# Nanobody design against a Bacteroidota plasmid stabilization protein

The starting design is a 121-residue nanobody (VHH) with no confident pose on its target, a plasmid stabilization protein from Bacteroidota. All structures and binding effects described here are computer predictions, not laboratory measurements.

Target sequence: MARKIIWSNQAQQDRKEILKFWFIKTRSKAYSKILNQQFNYSIKLLQTHPYIGKSTNIEEIKIKIVRDYFLIYKFNEKELIIISLWDSRQDPIQLKELIS

Starting nanobody: QVQLQESGGGVVGPGGSLRLACAFSGRTERLNAIAWFRQTPGEERDFVAAIYWIVGLTSYGDFVEGRFTITRDNAKNTVNLQMNFLKPEDTADYYCAARMGPNQGGRYDYWGQGTQVTVSS

Predicted complex (target, then binder):
């Protein structure tokens, strides 16, 4: 049975800002559309296979890498909750500390 | 839109401790991370520690070696840096900084004025 997808308010804003950033930067919708399709594809995959994401040092929180973004989520038997989207390339944090 | 003010700097002997505080205010709805950086004159800023607001994850620069702890106090809108076992090389201006949104561009958007930490021999 497929989990209900829940976008947090934070994640909804993150997606909007990411897509706007690429539209402004490239002066075209082309990459924003591709990127959004990849977010949707990954969420569809997690809906049925949520264990495929990387664990973090917070028990409930997992990360799926989508292009240059971390898709940060948690789940239970009934729900997949998208918590935040985070640009992975330009974080001063050592990424291996986030992935256990 | 976000104002940051550091406090708690001072002079301490080697092996001593200090607790820095970063008070923040303004529009914090999109707060992604708060971090501490330090800088000595003529050098690039060094990353000290960060706390990622929504998920609660923390990270530290390699030179910290377990001596510093970053924490947050949501009720007071503060982020604290507990610094233990201080060494002379920890002498620097310490800045807090805030990053908004999904971290596009990888830069901290808002910076405090800094607080001086001096570890005297």
């Amino acid at each position: 049975m497929a989990r209900k997808i829940i976008w947090s308010n934070q994640a909804q804003q993150d997606r909007k800002e990411i897509l706007k950033f690429w539209f402004i930067k490239t002066r075209s919708k082309a990459y924003s559309k591709i990127l959004n399709q990849q977010f949707n594809y990954s969420i569809k995959l997690l809906q049925t296979h949520p264990y495929i994401g990387k664990s973090t040092n917070i028990e409930e929180i997992k990360i799926k890498i989508v292009r240059d973004y971390f898709l940060i989520y948690k789940f239970n038997e009934k729900e997949l909750i998208i918590i935040s989207l985070w640009d992975s390339r330009q974080d001063p944090i050592q990424l291996k500390e986030l992935i256990s | 839109q976000v104002q940051l003010q550091e406090s708690g700097g001072g002079v301490v002997g080697p092996g001593g401790s200090l607790r820095l505080a970063c008070a923040f205010s303004g529009r914090t709805e999109r707060l992604n991370a708060i971090a501490w950086f330090r800088q000595t004159p003529g050098e690039e800023r060094d990353f000290v520690a960060a706390i990622y607001w929504i998920v609660g994850l923390t990270s530290y620069g390699d030179f910290v070696e377990g001596r510093f702890t970053i924490t947050r106090d949501n009720a007071k809108n503060t982020v604290n840096l507990q610094m233990n076992f201080l060494k002379p090389e920890d002498t620097a201006d310490y800045y807090c900084a805030a990053r908004m949104g999904p971290n596009q561009g990888g830069r901290y958007d808002y910076w405090g004025q800094g607080t001086q930490v001096t570890v005297s021999s």

Residues are numbered sequentially along each chain, not by an antibody scheme. Each round makes substitutions in the reference, meaning the best design so far, and is compared with it.

## The three CDR loops

Round 1 makes L57Y/G101M, in CDR2 and CDR3, where neither original residue has reliable contacts. The variant is predicted to bind worse. It also lacks a confident pose, so no contact explains the decline.

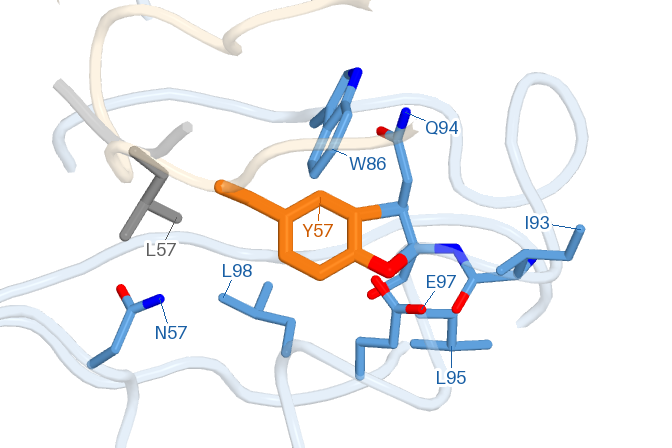
L57Y near target W86, I93 and L95, with the old side chain gray, the new one orange and target residues blue. Here and below, any dashes link polar atoms that lie close in one sampled model; some don't hold up in repeat predictions, and the text doesn't count them.

Round 2 tries G56W/P102M, in the same two loops and again without known contacts. Predicted binding is weaker, and the pose remains uncertain. Glycine and proline both shape loop backbones, so replacing either could be costly.

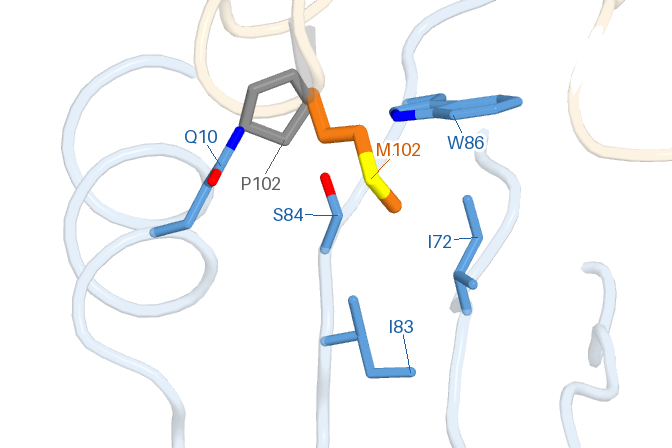
P102M near target I72, I83 and W86, with the old binder overlaid on the new pose.

Round 3 enlarges two small residues with no established partners, through A33L/G105H in CDR1 and CDR3. This design is predicted to bind better and becomes the reference. A confident pose appears, in which binder H105 rests against target F21 and binder L33 grazes target P92. The added surface may help seat the loops, though neither substitution is tested alone.

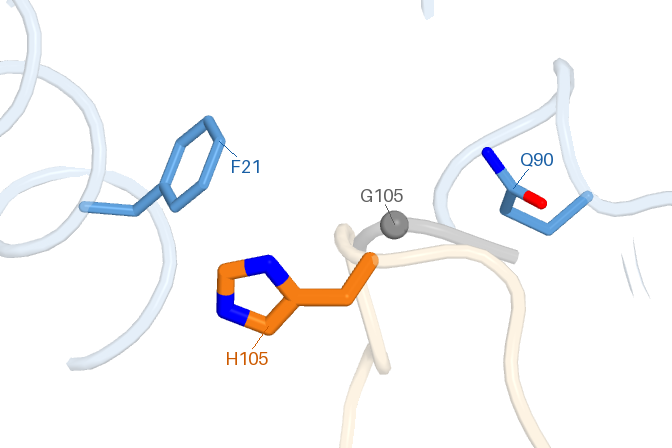
G105H with target F21 and Q90.

## CDR1 and CDR3 beside target D14 and Q90

Round 4 makes R30N/G106F. Binder R30, in CDR1, forms salt bridges with target D14 and E17, hydrogen-bonds to Q10 and lies against Q13, all in a helix. Binder G106, in CDR3, just reaches target Q90 and L98. Predicted binding is far weaker, and the confident pose is gone. Asparagine lacks arginine's charge and reach, although phenylalanine may also crowd CDR3.

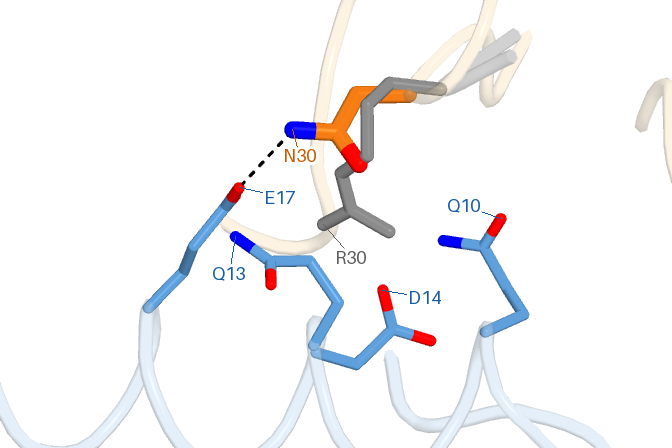
R30N with target Q10, Q13, D14 and E17.

Round 5 tests N32E/R99T. Binder N32, in CDR1, lightly touches target W86, while binder R99, in CDR3, brushes target Q90. The pair is predicted to bind much worse, with no dependable pose. Such light contacts explain little, but both changes make the binder more negative, which may suit this acidic surface poorly.

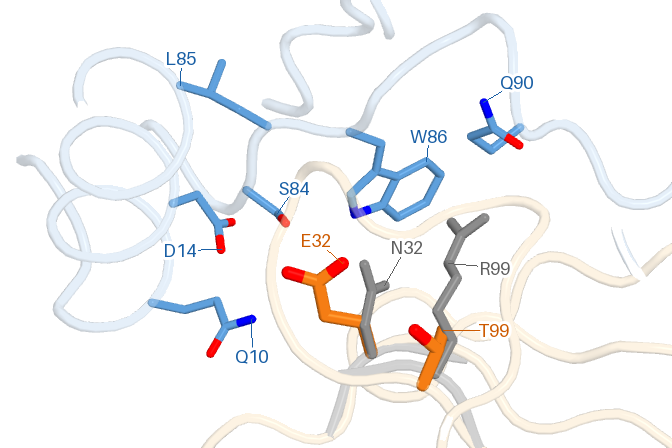
N32E/R99T overlaid on the earlier pose, near target D14, W86 and Q90.

In round 6, R99L/R107E replaces two CDR3 arginines that skim target Q90 and L98, respectively. Predicted binding falls steeply, and the nanobody cannot be placed with confidence. Lost positive charge or an altered loop shape could be responsible.

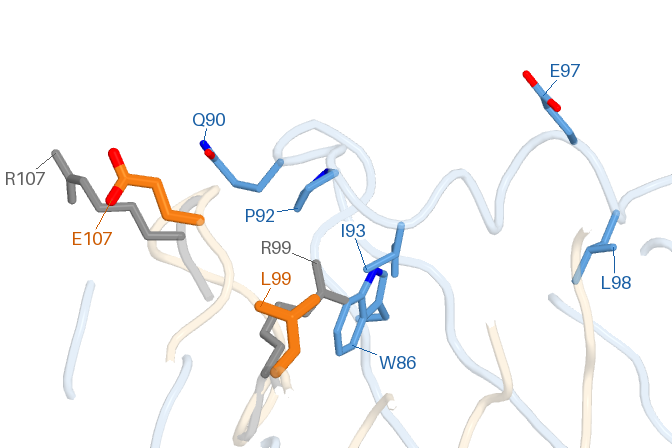
R99L/R107E near target Q90, E97 and L98.

## The loops around target W86 and F21

Round 7 makes Y52I/Q104H. Binder Y52, in CDR2, leans on target W86, and binder Q104, in CDR3, lies against target I18, F21 and D87. Predicted binding is about the same, so the reference stays.

Binder I52 now meets target I93 and L95, while binder H104 contacts target F21 and Y69 and hydrogen-bonds to D87. Binder N32 and L33 replace V55 and L57 against target W86. Binder I54 gains target I83, and binder H105 leaves target F21. The gains and losses appear to cancel.

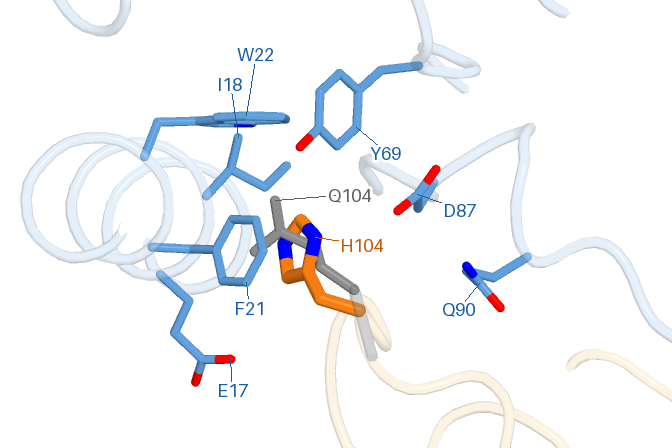
Q104H among target I18, F21, Y69 and D87.

Round 8 tries R30H/G56V, replacing the binder arginine paired with target D14 and E17 and a CDR2 glycine at the edge of target I58. The variant is predicted to bind far worse and has no reliable pose. Histidine is shorter and mostly uncharged, so probably cannot keep the salt bridges. Valine may also strain the loop.

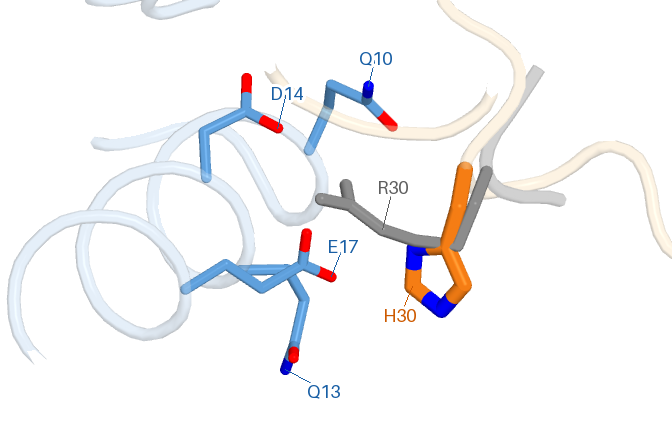
R30H overlaid on the earlier pose, beside target Q13, D14 and E17.

Round 9 makes S59G alone, at a CDR2 serine in marginal contact with target I93. Predicted binding is stronger, and this becomes the reference. The glycine remains just as marginal, but binder L57 now packs against target L95. A small adjustment of the loop may explain the gain in this setting.

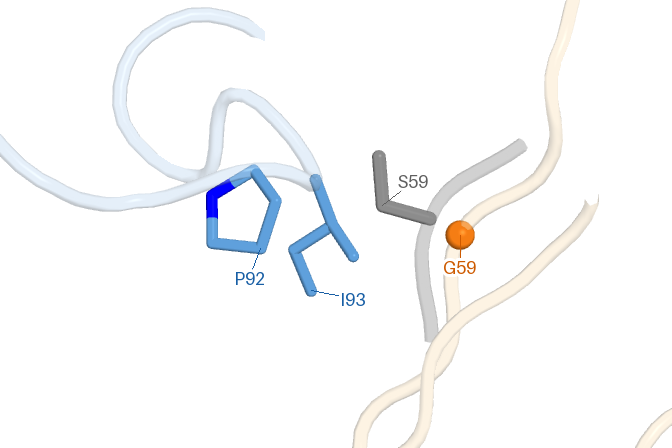
S59G beside target P92 and I93.

Round 10 pairs R30K/N32W. Binder R30 holds its salt bridges to target D14 and E17 and hydrogen-bonds to the side chain and backbone of Q10. Binder N32 still only grazes target W86. The prediction is for much weaker binding, without a confident pose. Lysine keeps the charge but lacks arginine's broad hydrogen-bonding head. Alternatively, tryptophan may be too large for position 32.

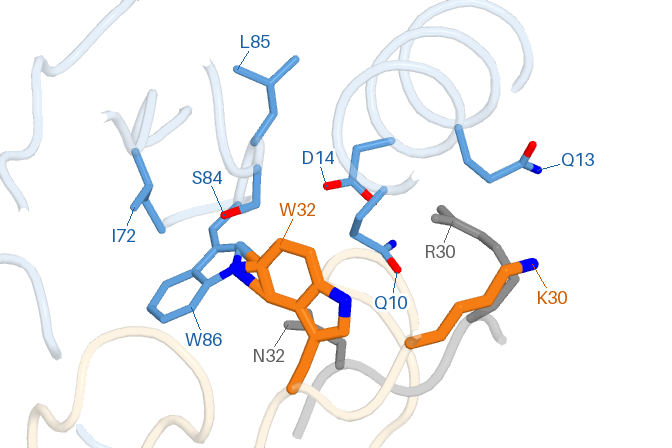
R30K/N32W near target Q10, D14 and W86.

Round 11 tests Q104Y. The binder glutamine contacts target I18, F21 and Y69, with hydrogen bonds to Y69 and the backbone of E17. The tyrosine variant is predicted to bind better and is carried forward.

Its ring lies against a different patch, target D87, R89 and Q90. Binder N103 takes over the contacts with target F21 and the E17 backbone, while binder R30 loses its hydrogen bonds to target Q10. CDR3 probably benefits from covering both patches at once.

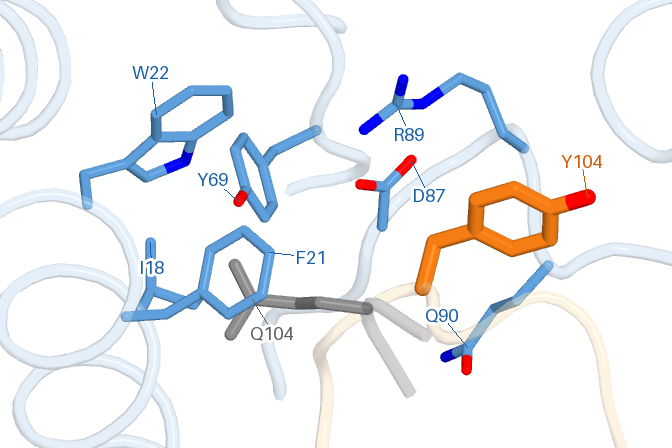
Q104Y with target F21, Y69, D87, R89 and Q90.

Round 12 makes Y52N, removing a binder tyrosine that contacts target W86 and I93 and hydrogen-bonds to D91. Predicted binding is essentially unchanged, and the reference is kept. The asparagine retains only target W86, which binder V55 no longer contacts. The tyrosine's extra interactions seem to offer little net benefit.

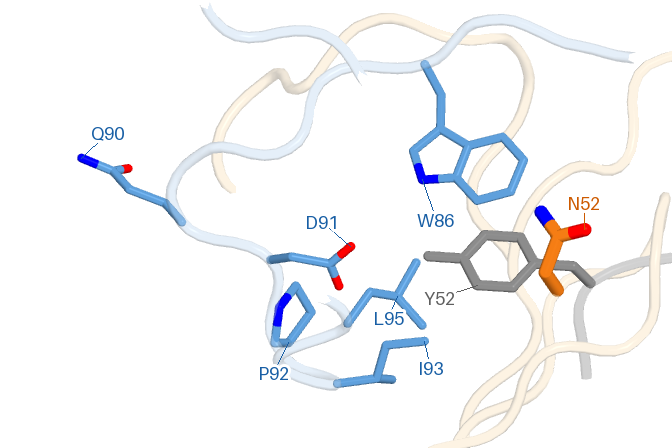
Y52N near target W86, D91 and I93.

## The target's acidic helix and the region around P92

Round 13 changes neighbors in CDR1 with E29N/R30L. Binder E29 brushes target Q10, and binder R30 lies on target Q13 while pairing with D14 and E17. This design is predicted to bind worse. A pose survives, with binder N29 still brushing target Q10, but binder L30 only skims target Q13. The missing salt bridges are the likeliest cause.

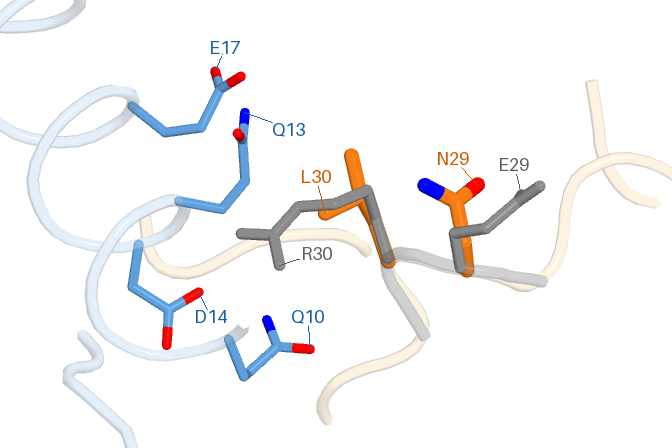
E29N/R30L beside target Q10, Q13, D14 and E17.

Round 14 makes T58I/Y108R. Binder T58, in CDR2, hydrogen-bonds through its backbone to target N57, and binder Y108, in CDR3, lightly touches target P92. Predicted binding is far weaker, with no trustworthy pose. Arginine may be a poor match for the nonpolar surface around that proline, but an effect of the isoleucine cannot be excluded.

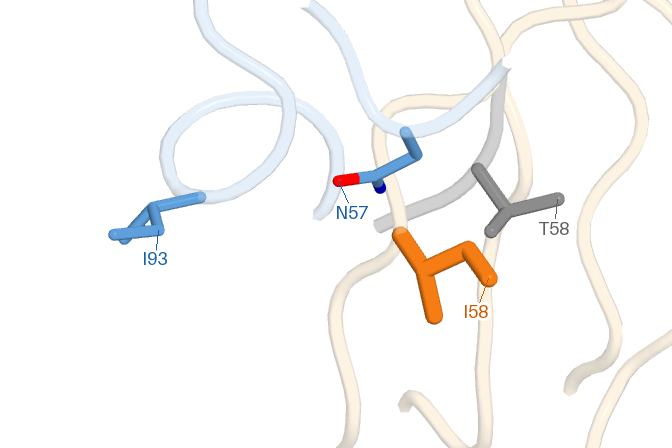
T58I near target N57 and I93.

Round 15 tries Y104L, replacing the binder ring that covers target D87, R89 and Q90. Leucine is predicted to bind worse. It keeps target D87 and Q90 but no longer contacts R89. Binder R99 loses its packing and hydrogen bond with target Q90, although binder N103 gains target I18. A flat ring with a polar tip probably suits this charged patch better than a branched hydrocarbon.

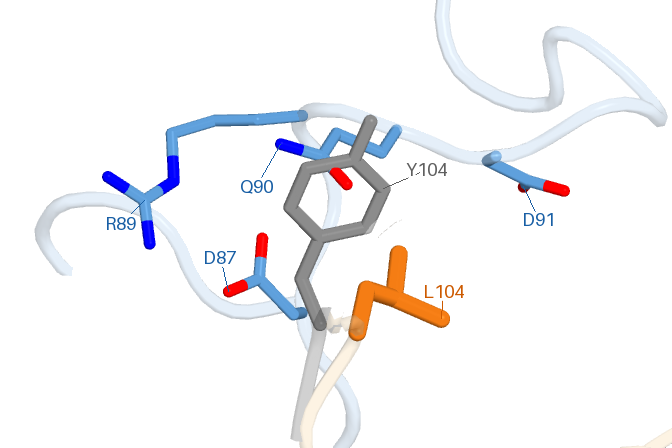
Y104L with target D87, R89 and Q90.

Round 16 combines R30L/Y52N, replacing the binder's partner for target D14 and E17 and its tyrosine against target W86, D91 and I93. Predicted binding drops sharply, and the pose becomes uncertain. Since Y52N alone makes little difference, the loss of arginine is the likely cause, perhaps worsened by having fewer contacts at position 52.

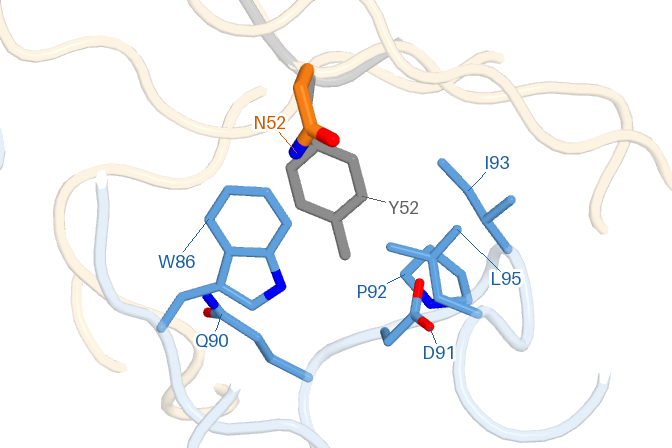
Y52N overlaid on the earlier pose, near target W86, D91 and I93.

Round 17 makes Y52N/Y108W, replacing that same CDR2 tyrosine and the CDR3 tyrosine that grazes target P92. The pair is predicted to bind better and becomes the reference.

Binder N52 keeps target W86, and binder W108 settles against target L95. In the binder framework, F37 gains target I99, and F47 shifts from target P92 to L95. Binder L33 picks up target Q90 as binder R99 releases it. Because Y52N alone is neutral, the gain probably comes from tryptophan's larger nonpolar surface.

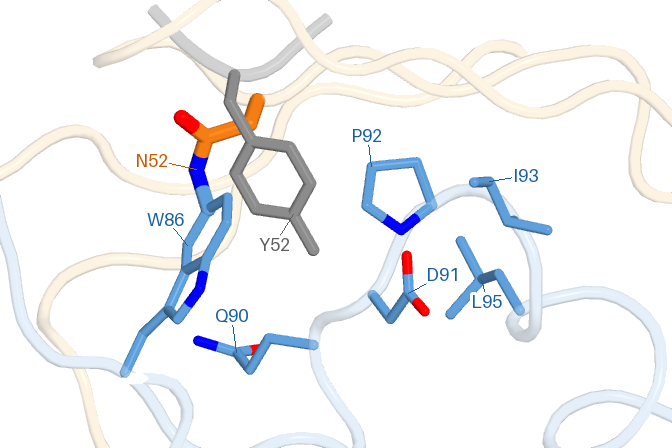
Y52N with target W86, Q90, P92 and L95.

Round 18 makes N52V/G59S in CDR2. Binder N52 rests on target W86, and binder G59 lies at the fringe of target P92 and I93. Predicted binding is stronger, and both substitutions are kept.

Binder V52 stays on target W86, while the restored serine hydrogen-bonds to target D91 and contacts I93. Binder L33 trades target P92 for W86 and D91, binder F47 returns from target L95 to P92, and binder F37 loses target I99. Valine plausibly suits the tryptophan ring, and serine may supply the bond to D91 that binder Y52 once made. Their contributions cannot be separated, but the contrast with round 9 suggests that position 59 depends on its neighbors.

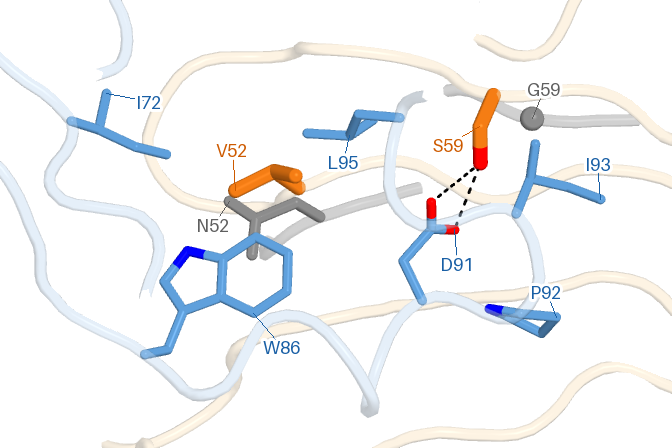
N52V/G59S with target W86, D91 and I93.

## The complete interface

The round 18 design is the best overall. It carries A33L/Y52V/Q104Y/G105H/Y108W, has a confident pose and is predicted to bind far better than the start.

Final nanobody: QVQLQESGGGVVGPGGSLRLACAFSGRTERLNLIAWFRQTPGEERDFVAAIVWIVGLTSYGDFVEGRFTITRDNAKNTVNLQMNFLKPEDTADYYCAARMGPNYHGRWDYWGQGTQVTVSS

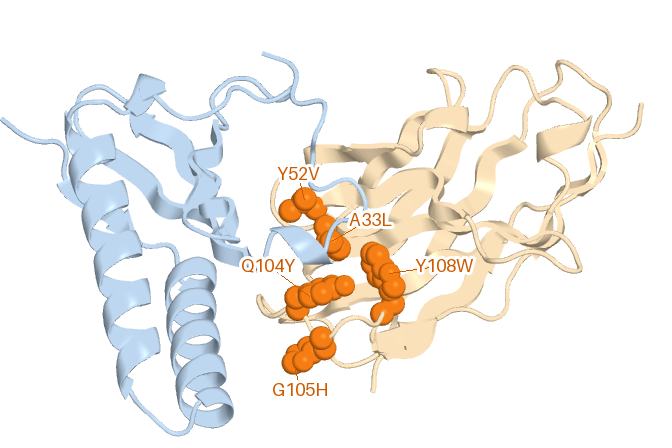
The final complex, with the target pale blue, the binder pale orange and side chains that differ from the start as orange spheres.

## What this target wants from a binder

The predictions favor arginine at binder position 30, facing target D14 and E17. Every variant replacing it is predicted to bind worse, though each carries a second substitution.

On the target's strands, they favor nonpolar packing. Binder L33 and V52 join N32 around target W86, while binder I54 and V55 cover target I83. Binder L57 contacts target T56, I58, I61 and I63. At the target's P92 and I93 loop, the preferred arrangement has aromatic binder F47 and W108 against the proline and, alongside V52, a serine at position 59 bonding to target D91.

In CDR3, binder P102 sits among target D14, E17, I18 and W86, and the backbone of binder residues 101 to 103 hydrogen-bonds to target Q90. Binder N103 and H105 cover target F21. Tyrosine is favored over glutamine or leucine at position 104, where it spans target D87, R89 and Q90.

The predictions argue against losing R30 or the ring at position 104. Less certainly, since the evidence comes from paired substitutions, they disfavor removing binder R99 or R107, adding acidic residues, placing arginine at 108, and replacing the loop residues G56, G101, P102 or G106.